Engineer: The target is a DUF1499 domain-containing protein from Methylococcaceae: MASSRISDCPASPNCVSSGSSDQDHYVDPFPVGVAAEEAWTILKRALESEPRVRVVEEDRERWYLRAEATSRLFRFVDDVEFQLVPEQRLMHVRSASRVGYWDLGVNRRRIERLREVLKREGLGR

The starting nanobody is: AVQLQASGGGFVQPGGSLRLSCAASGFTISPYVMGWFRQAPGKEREFVSAIFANGIGTYYADSVKGRFTISRDNSKNTVYLQMNSLRAEDTATYYCVAENLDLDKDLSDEERVYWGQGTQVTVSS

Here is the predicted structure of the unmutated complex.
């Protein structure tokens, strides 16, 4: 029940994860200061407002969600995963490109942009 | 004004080679994924090739793999497509394109995708 589906990253630099043991791939999980149900509503609303982001997997019983972020022209896909762990008051995250090697920091910037949005929407209260 | 000026098209016999060039002005290609699409009369525009900003990631449509090679020279603000072993079905207008995958808030939507005017390639006996 408390297990996280958020895994480490491969060696390539086009991945960040709060489950990574490697500083170059690590990103902080999101702090959660509200009830799990409210956190989930905030997350889903934020993702719905993001351009070219589509939720493709949702396991509400385990508090897991995976979305696909797709580039406008070439349609490259990045996987963005969220794992809420209410007992820890954290939301673990991962953002990784399916193709390529260097992402010029896109995956990290996506996570940091979402952190900012979710904070403004009250995730961390 | 932003322009992607493609050149190097022409009339060539099957089995021949051409090298397309695409020079950018009004912006710097360094942070962009650069690529080529093509469109034959009466057909939908189709992906040909893309090259990531750092030059390591290259991608090709199945129909051109092994025959076409994409490259870029950021110091000349130019991307190239070397086309070998040309076939009649390669006949099309070839468009140079650019997509910036960076999610930084400083870029407008209009600054993320650029299309060139195209250059004609005709492969015929």
């Amino acid at each position: 029940m408390a297990s996280s589906r958020i895994s480490d990253c491969p060696a390539s630099p086009n991945c960040v994860s709060s489950g990574s043991s490697d500083q170059d791939h690590y990103v902080d999980p999101f702090p959660v200061g509200v009830a799990a149900e409210e956190a989930w509503t905030i997350l889903k609303r934020a993702l719905e407002s993001e351009p070219r982001v589509r939720v493709v997997e949702e396991d509400r019983e385990r508090w897991y969600l995976r979305a696909e972020a797709t580039s406008r022209l070439f349609r490259f896909v990045d996987d963005v995963e969220f794992q809420l762990v209410p007992e820890q008051r954290l939301m673990h995250v991962r953002s990784a490109s399916r193709v390529g090697y260097w992402d010029l920091g896109v995956n990290r910037r996506r996570i940091e942009r979402l952190r900012e949005v979710l904070k403004r929407e009250g995730l961390g209260r | 004004a932003v322009q992607l000026q493609a050149s190097g098209g022409g009339f060539v016999q099957p089995g021949g080679s051409l090298r397309l060039s695409c020079a950018a002005s009004g912006f710097t290609i360094s942070p962009y994924v650069m690529g080529w699409f093509r469109q034959a009369p009466g057909k939908e525009r189709e992906f040909v090739s893309a090259i990531f900003a750092n030059g390591i990631g290259t991608y090709y449509a199945d129909s051109v793999k092994g025959r076409f090679t994409i490259s870029r020279d950021n110091s000349k603000n130019t991307v190239y497509l070397q086309m070998n072993s040309l076939r009649a079905e390669d006949t099309a207008t070839y468009y140079c394109v650019a997509e910036n995958l960076d999610l930084d808030k400083d870029l407008s939507d209009e600054e993320r995708v650029y299309w060139g005017q195209g250059t004609q390639v005709t492969v015929s006996s």

Analyst: Every structure and change in binding discussed here is predicted, not measured.

Engineer: Numbering each chain sequentially, take binder Phe52 to His and Tyr59 to Thr in CDR2, with Val113 to Tyr in CDR3. Both rings touch target Phe76, Tyr59 also contacts Val99 and hydrogen-bonds to Gly100's backbone, and Val113 meets target Arg72 and Leu73.

Analyst: The mutant ranks lower than the start, with no reliable pose. Lost aromatic packing may contribute, but the three effects cannot be separated.

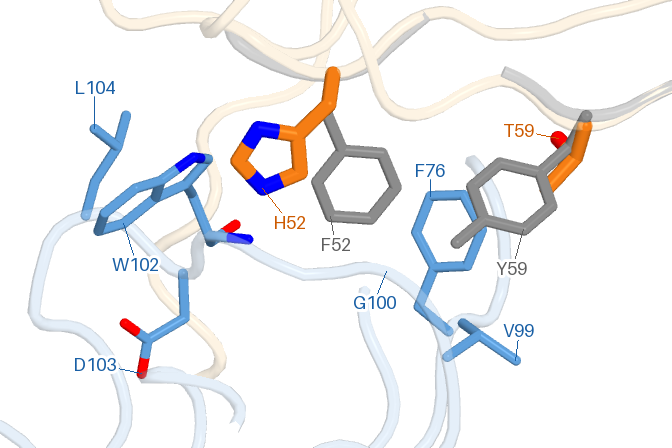
Tyr59 to Thr and Phe52 to His are overlaid on the earlier pose near target Phe76 and Gly100, with old side chains gray, new ones orange and target residues blue. Here and below, any dashes link polar atoms that lie close in one sampled model; the text follows the consensus of the predictions, so the two can differ.

Engineer: What about Tyr59 to His with Ala50 to Val, where CDR2 rests against target Phe74?

Analyst: That is computed to be unfavorable, and its placement is uncertain. Valine may crowd Phe74, or histidine may replace tyrosine's contacts poorly.

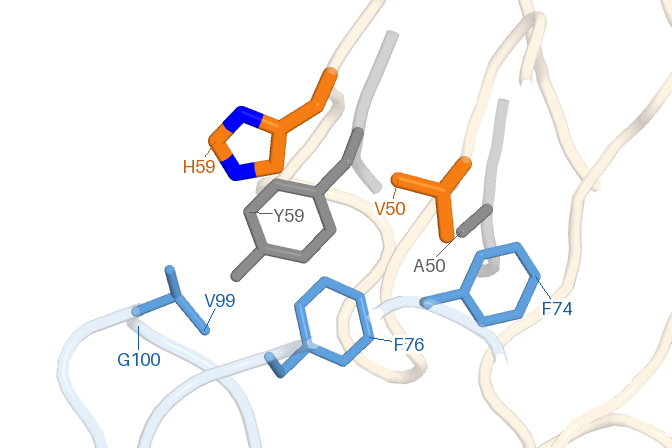
Tyr59 to His and Ala50 to Val appear with target Phe74 and Phe76.

Engineer: And Phe52 to Met with Glu99 to Asp? This CDR3 glutamate hydrogen-bonds to target Ser71 and the backbone of Arg72, Leu73 and Phe74.

Analyst: It is predicted to bind worse, without a dependable pose. Aspartate may be too short to reach that loop, though losing the ring on target Phe76 could also matter.

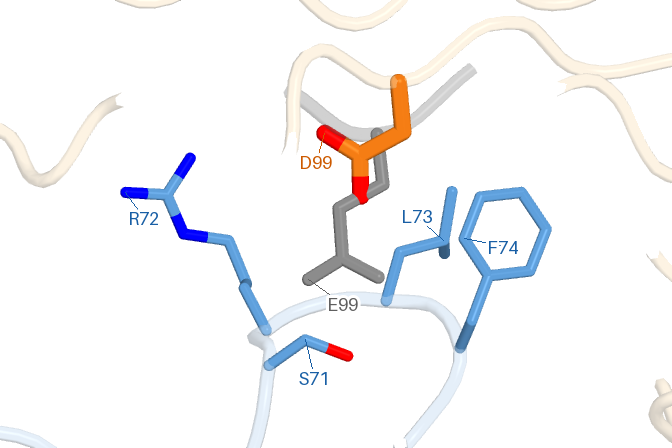
Glu99 to Asp is shown beside target Ser71 through Phe74.

Engineer: CDR3's Leu103 touches Val106 and Arg110 on a target helix. How does Leu103 to Val fare?

Analyst: It ranks higher and becomes the best design so far. Valine lies against target Arg109 and Arg110, while binder Phe52 gains contact with target Val99. The shorter side chain probably fits the helix more comfortably.

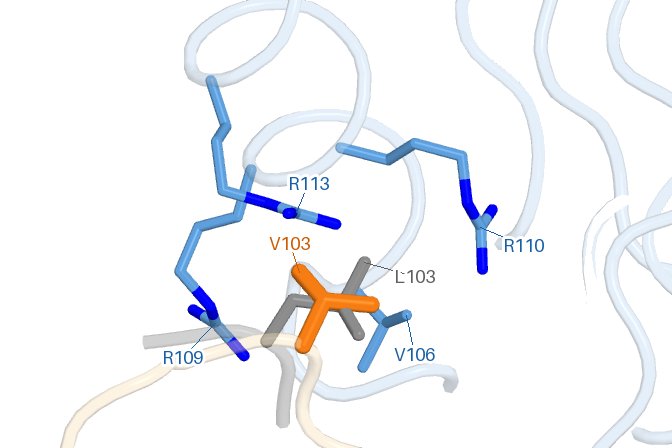
Leu103 to Val appears with target Val106, Arg109 and Arg110.

Engineer: Building on that, what about Met34 to Val in CDR1? The methionine only grazes target Phe74.

Analyst: This comes out behind in the prediction, with no settled pose. So faint a contact does not explain it; methionine may support the nanobody's own fold.

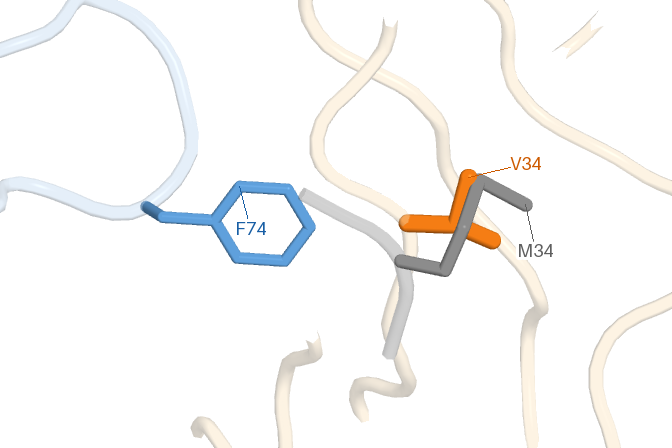
Met34 to Val is shown near target Phe74.

Engineer: And Val97 to Glu, where CDR3 contacts target Leu73 and Phe74?

Analyst: The mutant ranks lower. Glutamate keeps Leu73 but loses Phe74. A charge beside these hydrophobic residues probably costs more than is gained elsewhere, including a salt bridge from binder Asp109 to target Arg52.

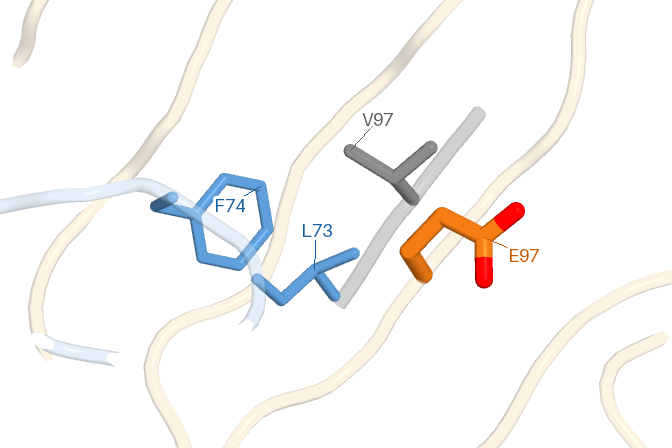
Val97 to Glu appears with target Leu73 and Phe74.

Engineer: Suppose Val97 to Tyr comes with Val103 to Gly and Asp109 to Gly. That CDR3 aspartate forms a salt bridge with target Arg72.

Analyst: Binding is predicted to be far worse, and no trustworthy pose emerges. The glycines remove side chains that met target arginines, and tyrosine may crowd the hydrophobic loop.

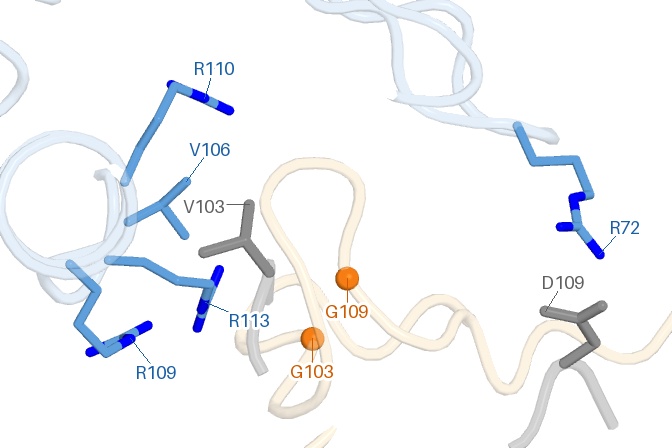
Val103 to Gly and Asp109 to Gly are shown with target Arg72, Arg109 and Arg110.

Engineer: What about Asp109 to Glu with Asn54 to Asp? The CDR2 asparagine leans on target Trp102.

Analyst: The pair is computed to be favorable and is carried forward. Asp54 adds a hydrogen bond to Trp102's backbone. Glu109 retains the salt bridge to target Arg72 and adds a hydrogen bond through its own backbone. Either could help, although binder Arg112 now sits near the like-charged target Arg52.

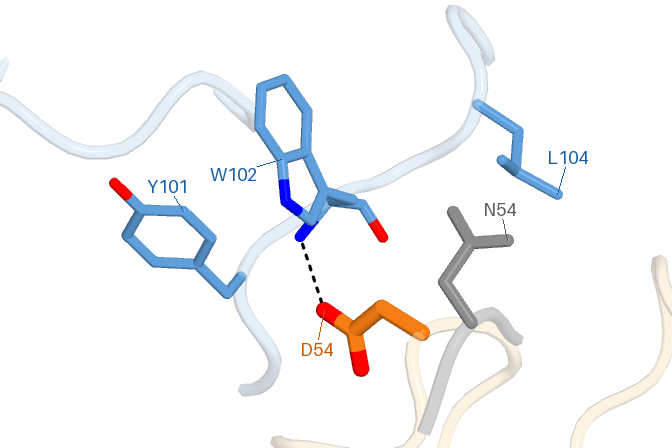
Asn54 to Asp appears with target Tyr101, Trp102 and Leu104.

Engineer: CDR3's Asp102 touches target Val106 and pairs with target Arg109. What does Asp102 to Tyr do?

Analyst: By the model, it is less likely to bind. Tyrosine only skims the target, Asp54 loses its hydrogen bond, and Val103 loses its helix contacts. The salt bridge probably helps position this stretch of CDR3.

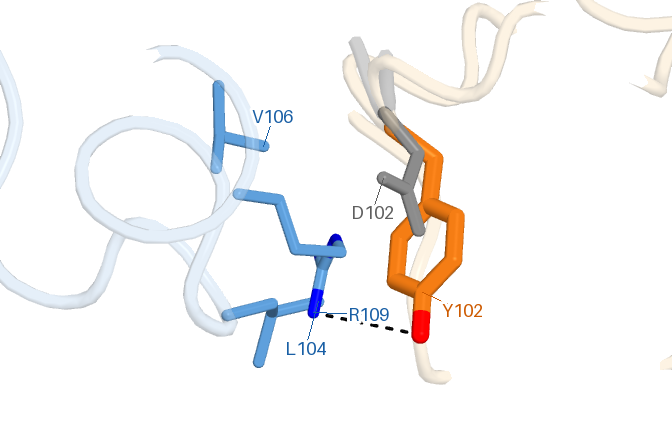
Asp102 to Tyr is shown with target Leu104, Val106 and Arg109.

Engineer: Consider Ala53 to Pro and Gly57 to Ser in CDR2, with Arg112 to Tyr in CDR3. Ala53 brushes target Leu104, Gly57 has no consistent partner, and Arg112 lies near target Arg52.

Analyst: This comes out ahead in the prediction and is now the best design so far. Pro53 settles against Leu104, Ser57 against target Gly100, and Tyr112 against target Arg72. Ser57 and Asp54 both hydrogen-bond to target Tyr101's backbone. Added contacts and reduced repulsion plausibly share the credit.

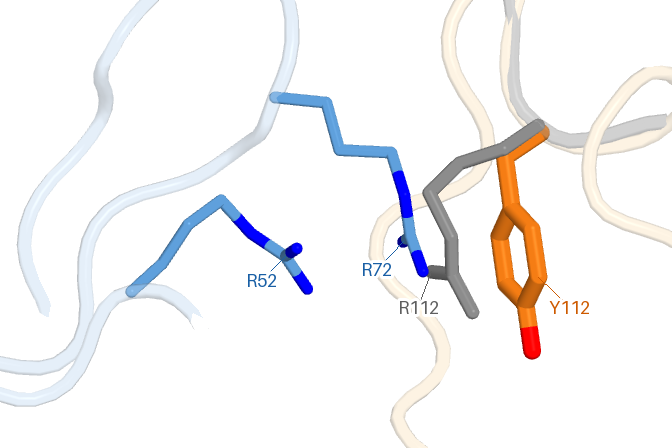
Arg112 to Tyr appears with target Arg52 and Arg72.

Engineer: How about Leu101 to Val, where CDR3 touches target Phe76?

Analyst: It ranks lower. Valine contacts target Ser71 instead, suggesting that leucine's length is needed to reach the ring.

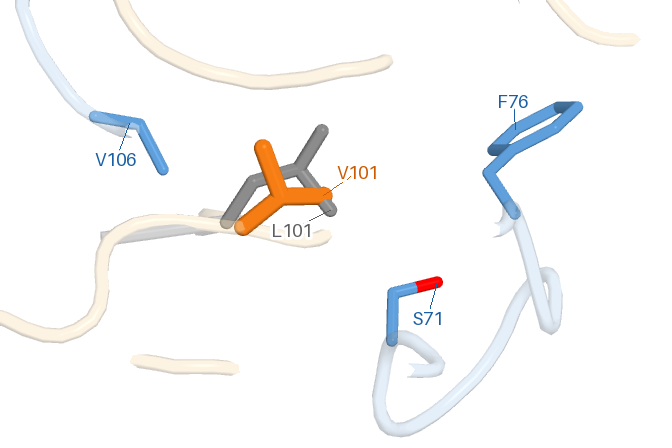
Leu101 to Val is shown with target Ser71 and Phe76.

Engineer: And Tyr112 to Lys, replacing the ring against target Arg72?

Analyst: That substitution is computed to be unfavorable. Lysine hardly meets Arg72, probably because it lacks a flat packing surface and carries the same charge.

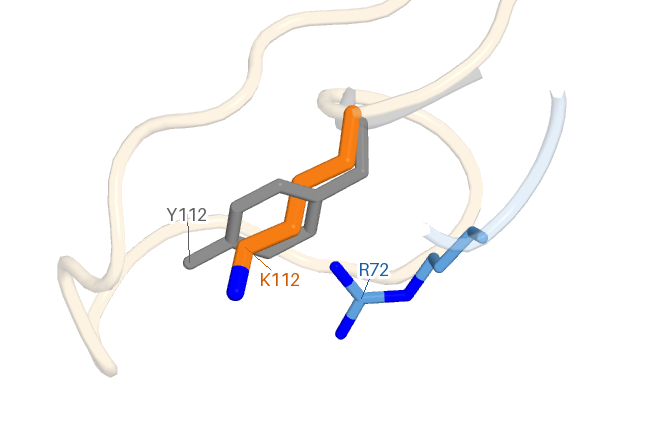
Tyr112 to Lys appears beside target Arg72.

Engineer: What about the opposite charge at that contact, Tyr112 to Glu?

Analyst: It is predicted to bind worse too. Glutamate forms salt bridges with target Arg52 and Arg72, while binder Val103 loses contact with target Arg109. The contacts do not fully explain this, but the ring seems to suit the site better than either charge.

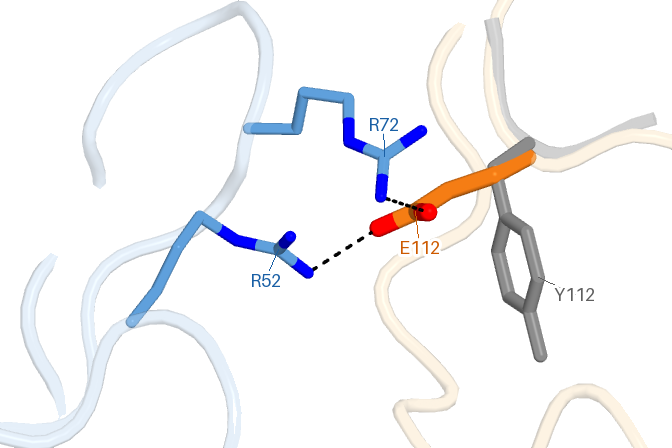
Tyr112 to Glu is shown with target Arg52 and Arg72.

Engineer: Take Val33 to Trp, Ser57 to Tyr and Glu99 to Phe. CDR1's Val33 touches target Phe74, Ser57 bonds to target Tyr101, and Glu99 holds target Ser71 through Phe74.

Analyst: The mutant ranks far lower and cannot be placed reliably. Phenylalanine cannot supply glutamate's hydrogen bonds, and three bulky rings may overfill the interface.

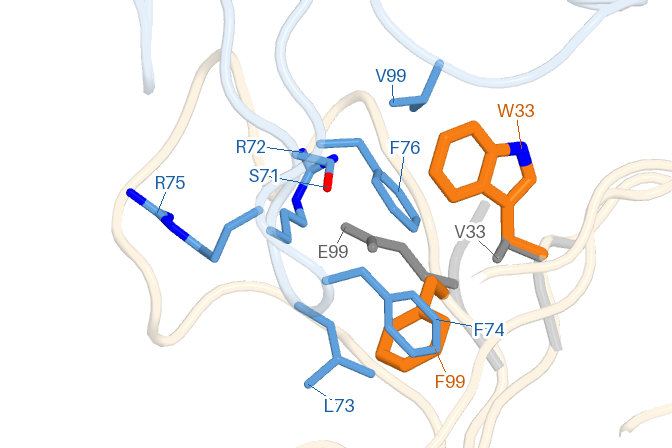
Glu99 to Phe and Val33 to Trp are overlaid on the earlier pose near target Ser71 through Phe76.

Engineer: And Ala98 to Met, Asp102 to Gln and Val103 to Glu in CDR3? Ala98 grazes target Leu73, while the other two meet the target helix at Arg109.

Analyst: They come out behind in the prediction. Met98 remains marginal, Gln102 hydrogen-bonds to target Arg109 and Leu104's backbone, and Glu103 pairs with target Arg52 and Arg72. These contacts apparently do not make up for the original salt bridge and helix packing.

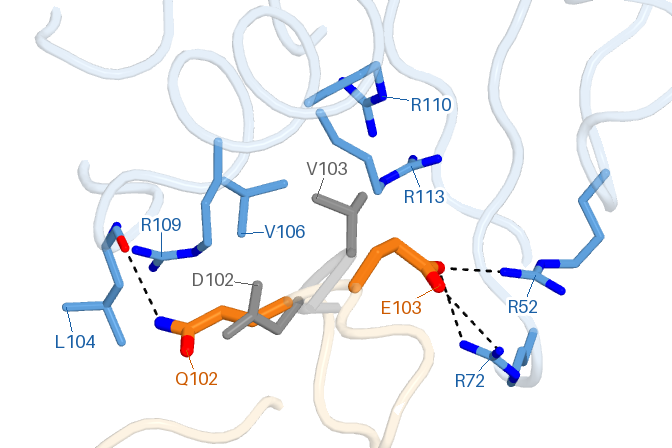
Val103 to Glu and Asp102 to Gln appear with target Arg52, Arg72 and Arg109.

Engineer: What of Val97 to Ala, Val103 to Tyr and Val113 to Gly? On the target, these valines contact Leu73 and Phe74, Arg109 and Arg110, and Arg72 and Leu73, respectively.

Analyst: The model makes this mutant far less likely to bind. All three replacements make only glancing contact. Binder Phe37 also loses Leu73, Tyr112 loses Arg72, and Asp54 loses its bond to target Tyr101. The small residues probably leave gaps, while tyrosine may fit the helix poorly.

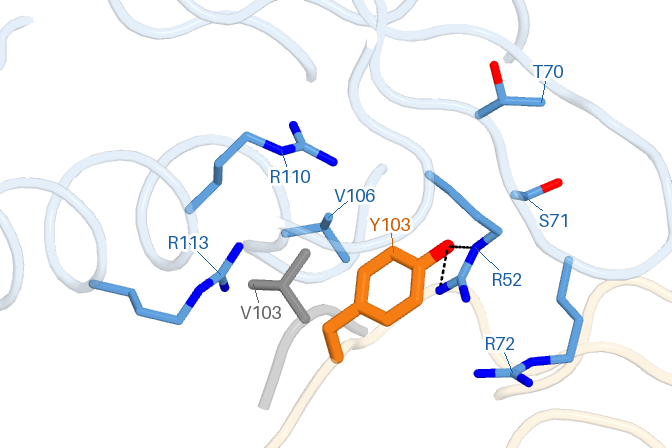
Val103 to Tyr is shown with target Arg52, Ser71, Arg110 and Arg113.

Engineer: Which design ranks highest overall?

Analyst: The one carrying Ala53 to Pro, Asn54 to Asp, Gly57 to Ser, Leu103 to Val, Asp109 to Glu and Arg112 to Tyr. It ranks far above the start, with a confidently predicted interface: AVQLQASGGGFVQPGGSLRLSCAASGFTISPYVMGWFRQAPGKEREFVSAIFPDGISTYYADSVKGRFTISRDNSKNTVYLQMNSLRAEDTATYYCVAENLDVDKDLSEEEYVYWGQGTQVTVSS

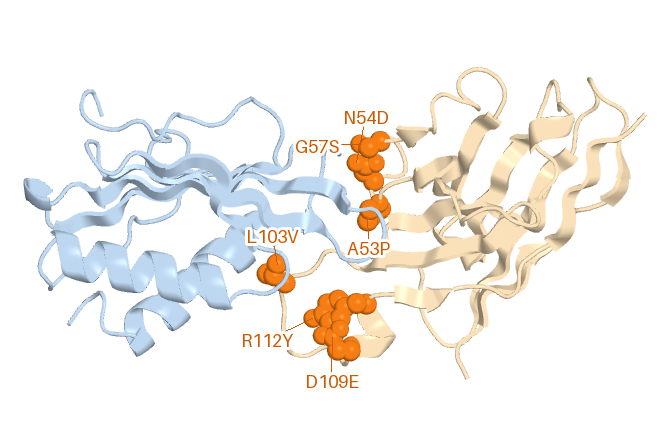
The whole complex shows the target in pale blue and the binder in pale orange, with side chains that differ from the start as orange spheres.

Engineer: What does this target want from a binder?

Analyst: The predictions favor a hydrophobic cradle for target Leu73 and Phe74, built from binder Val33, Ala50, Val97 and Val113 and the framework's Phe37, Phe47 and Trp115. Binder Glu99 hydrogen-bonds to that loop, while Phe52, Tyr59 and Leu101 cover target Phe76.

Around the target's arginines, they favor acids alongside uncharged packing: binder Asp102 and Val103 at Arg109, and binder Glu109 and Tyr112 at Arg72. In CDR2, they favor small polar Asp54 and Ser57 against target Tyr101's backbone, with Pro53 on target Leu104, though those gains appear only in combinations.

They disfavor a charge at binder position 97 or 112, shortening Met34 or Leu101 to valine, and trading Asp102 for a ring. Combinations that replace Glu99 or Tyr59, or sharply resize the cradle's valines, also rank lower.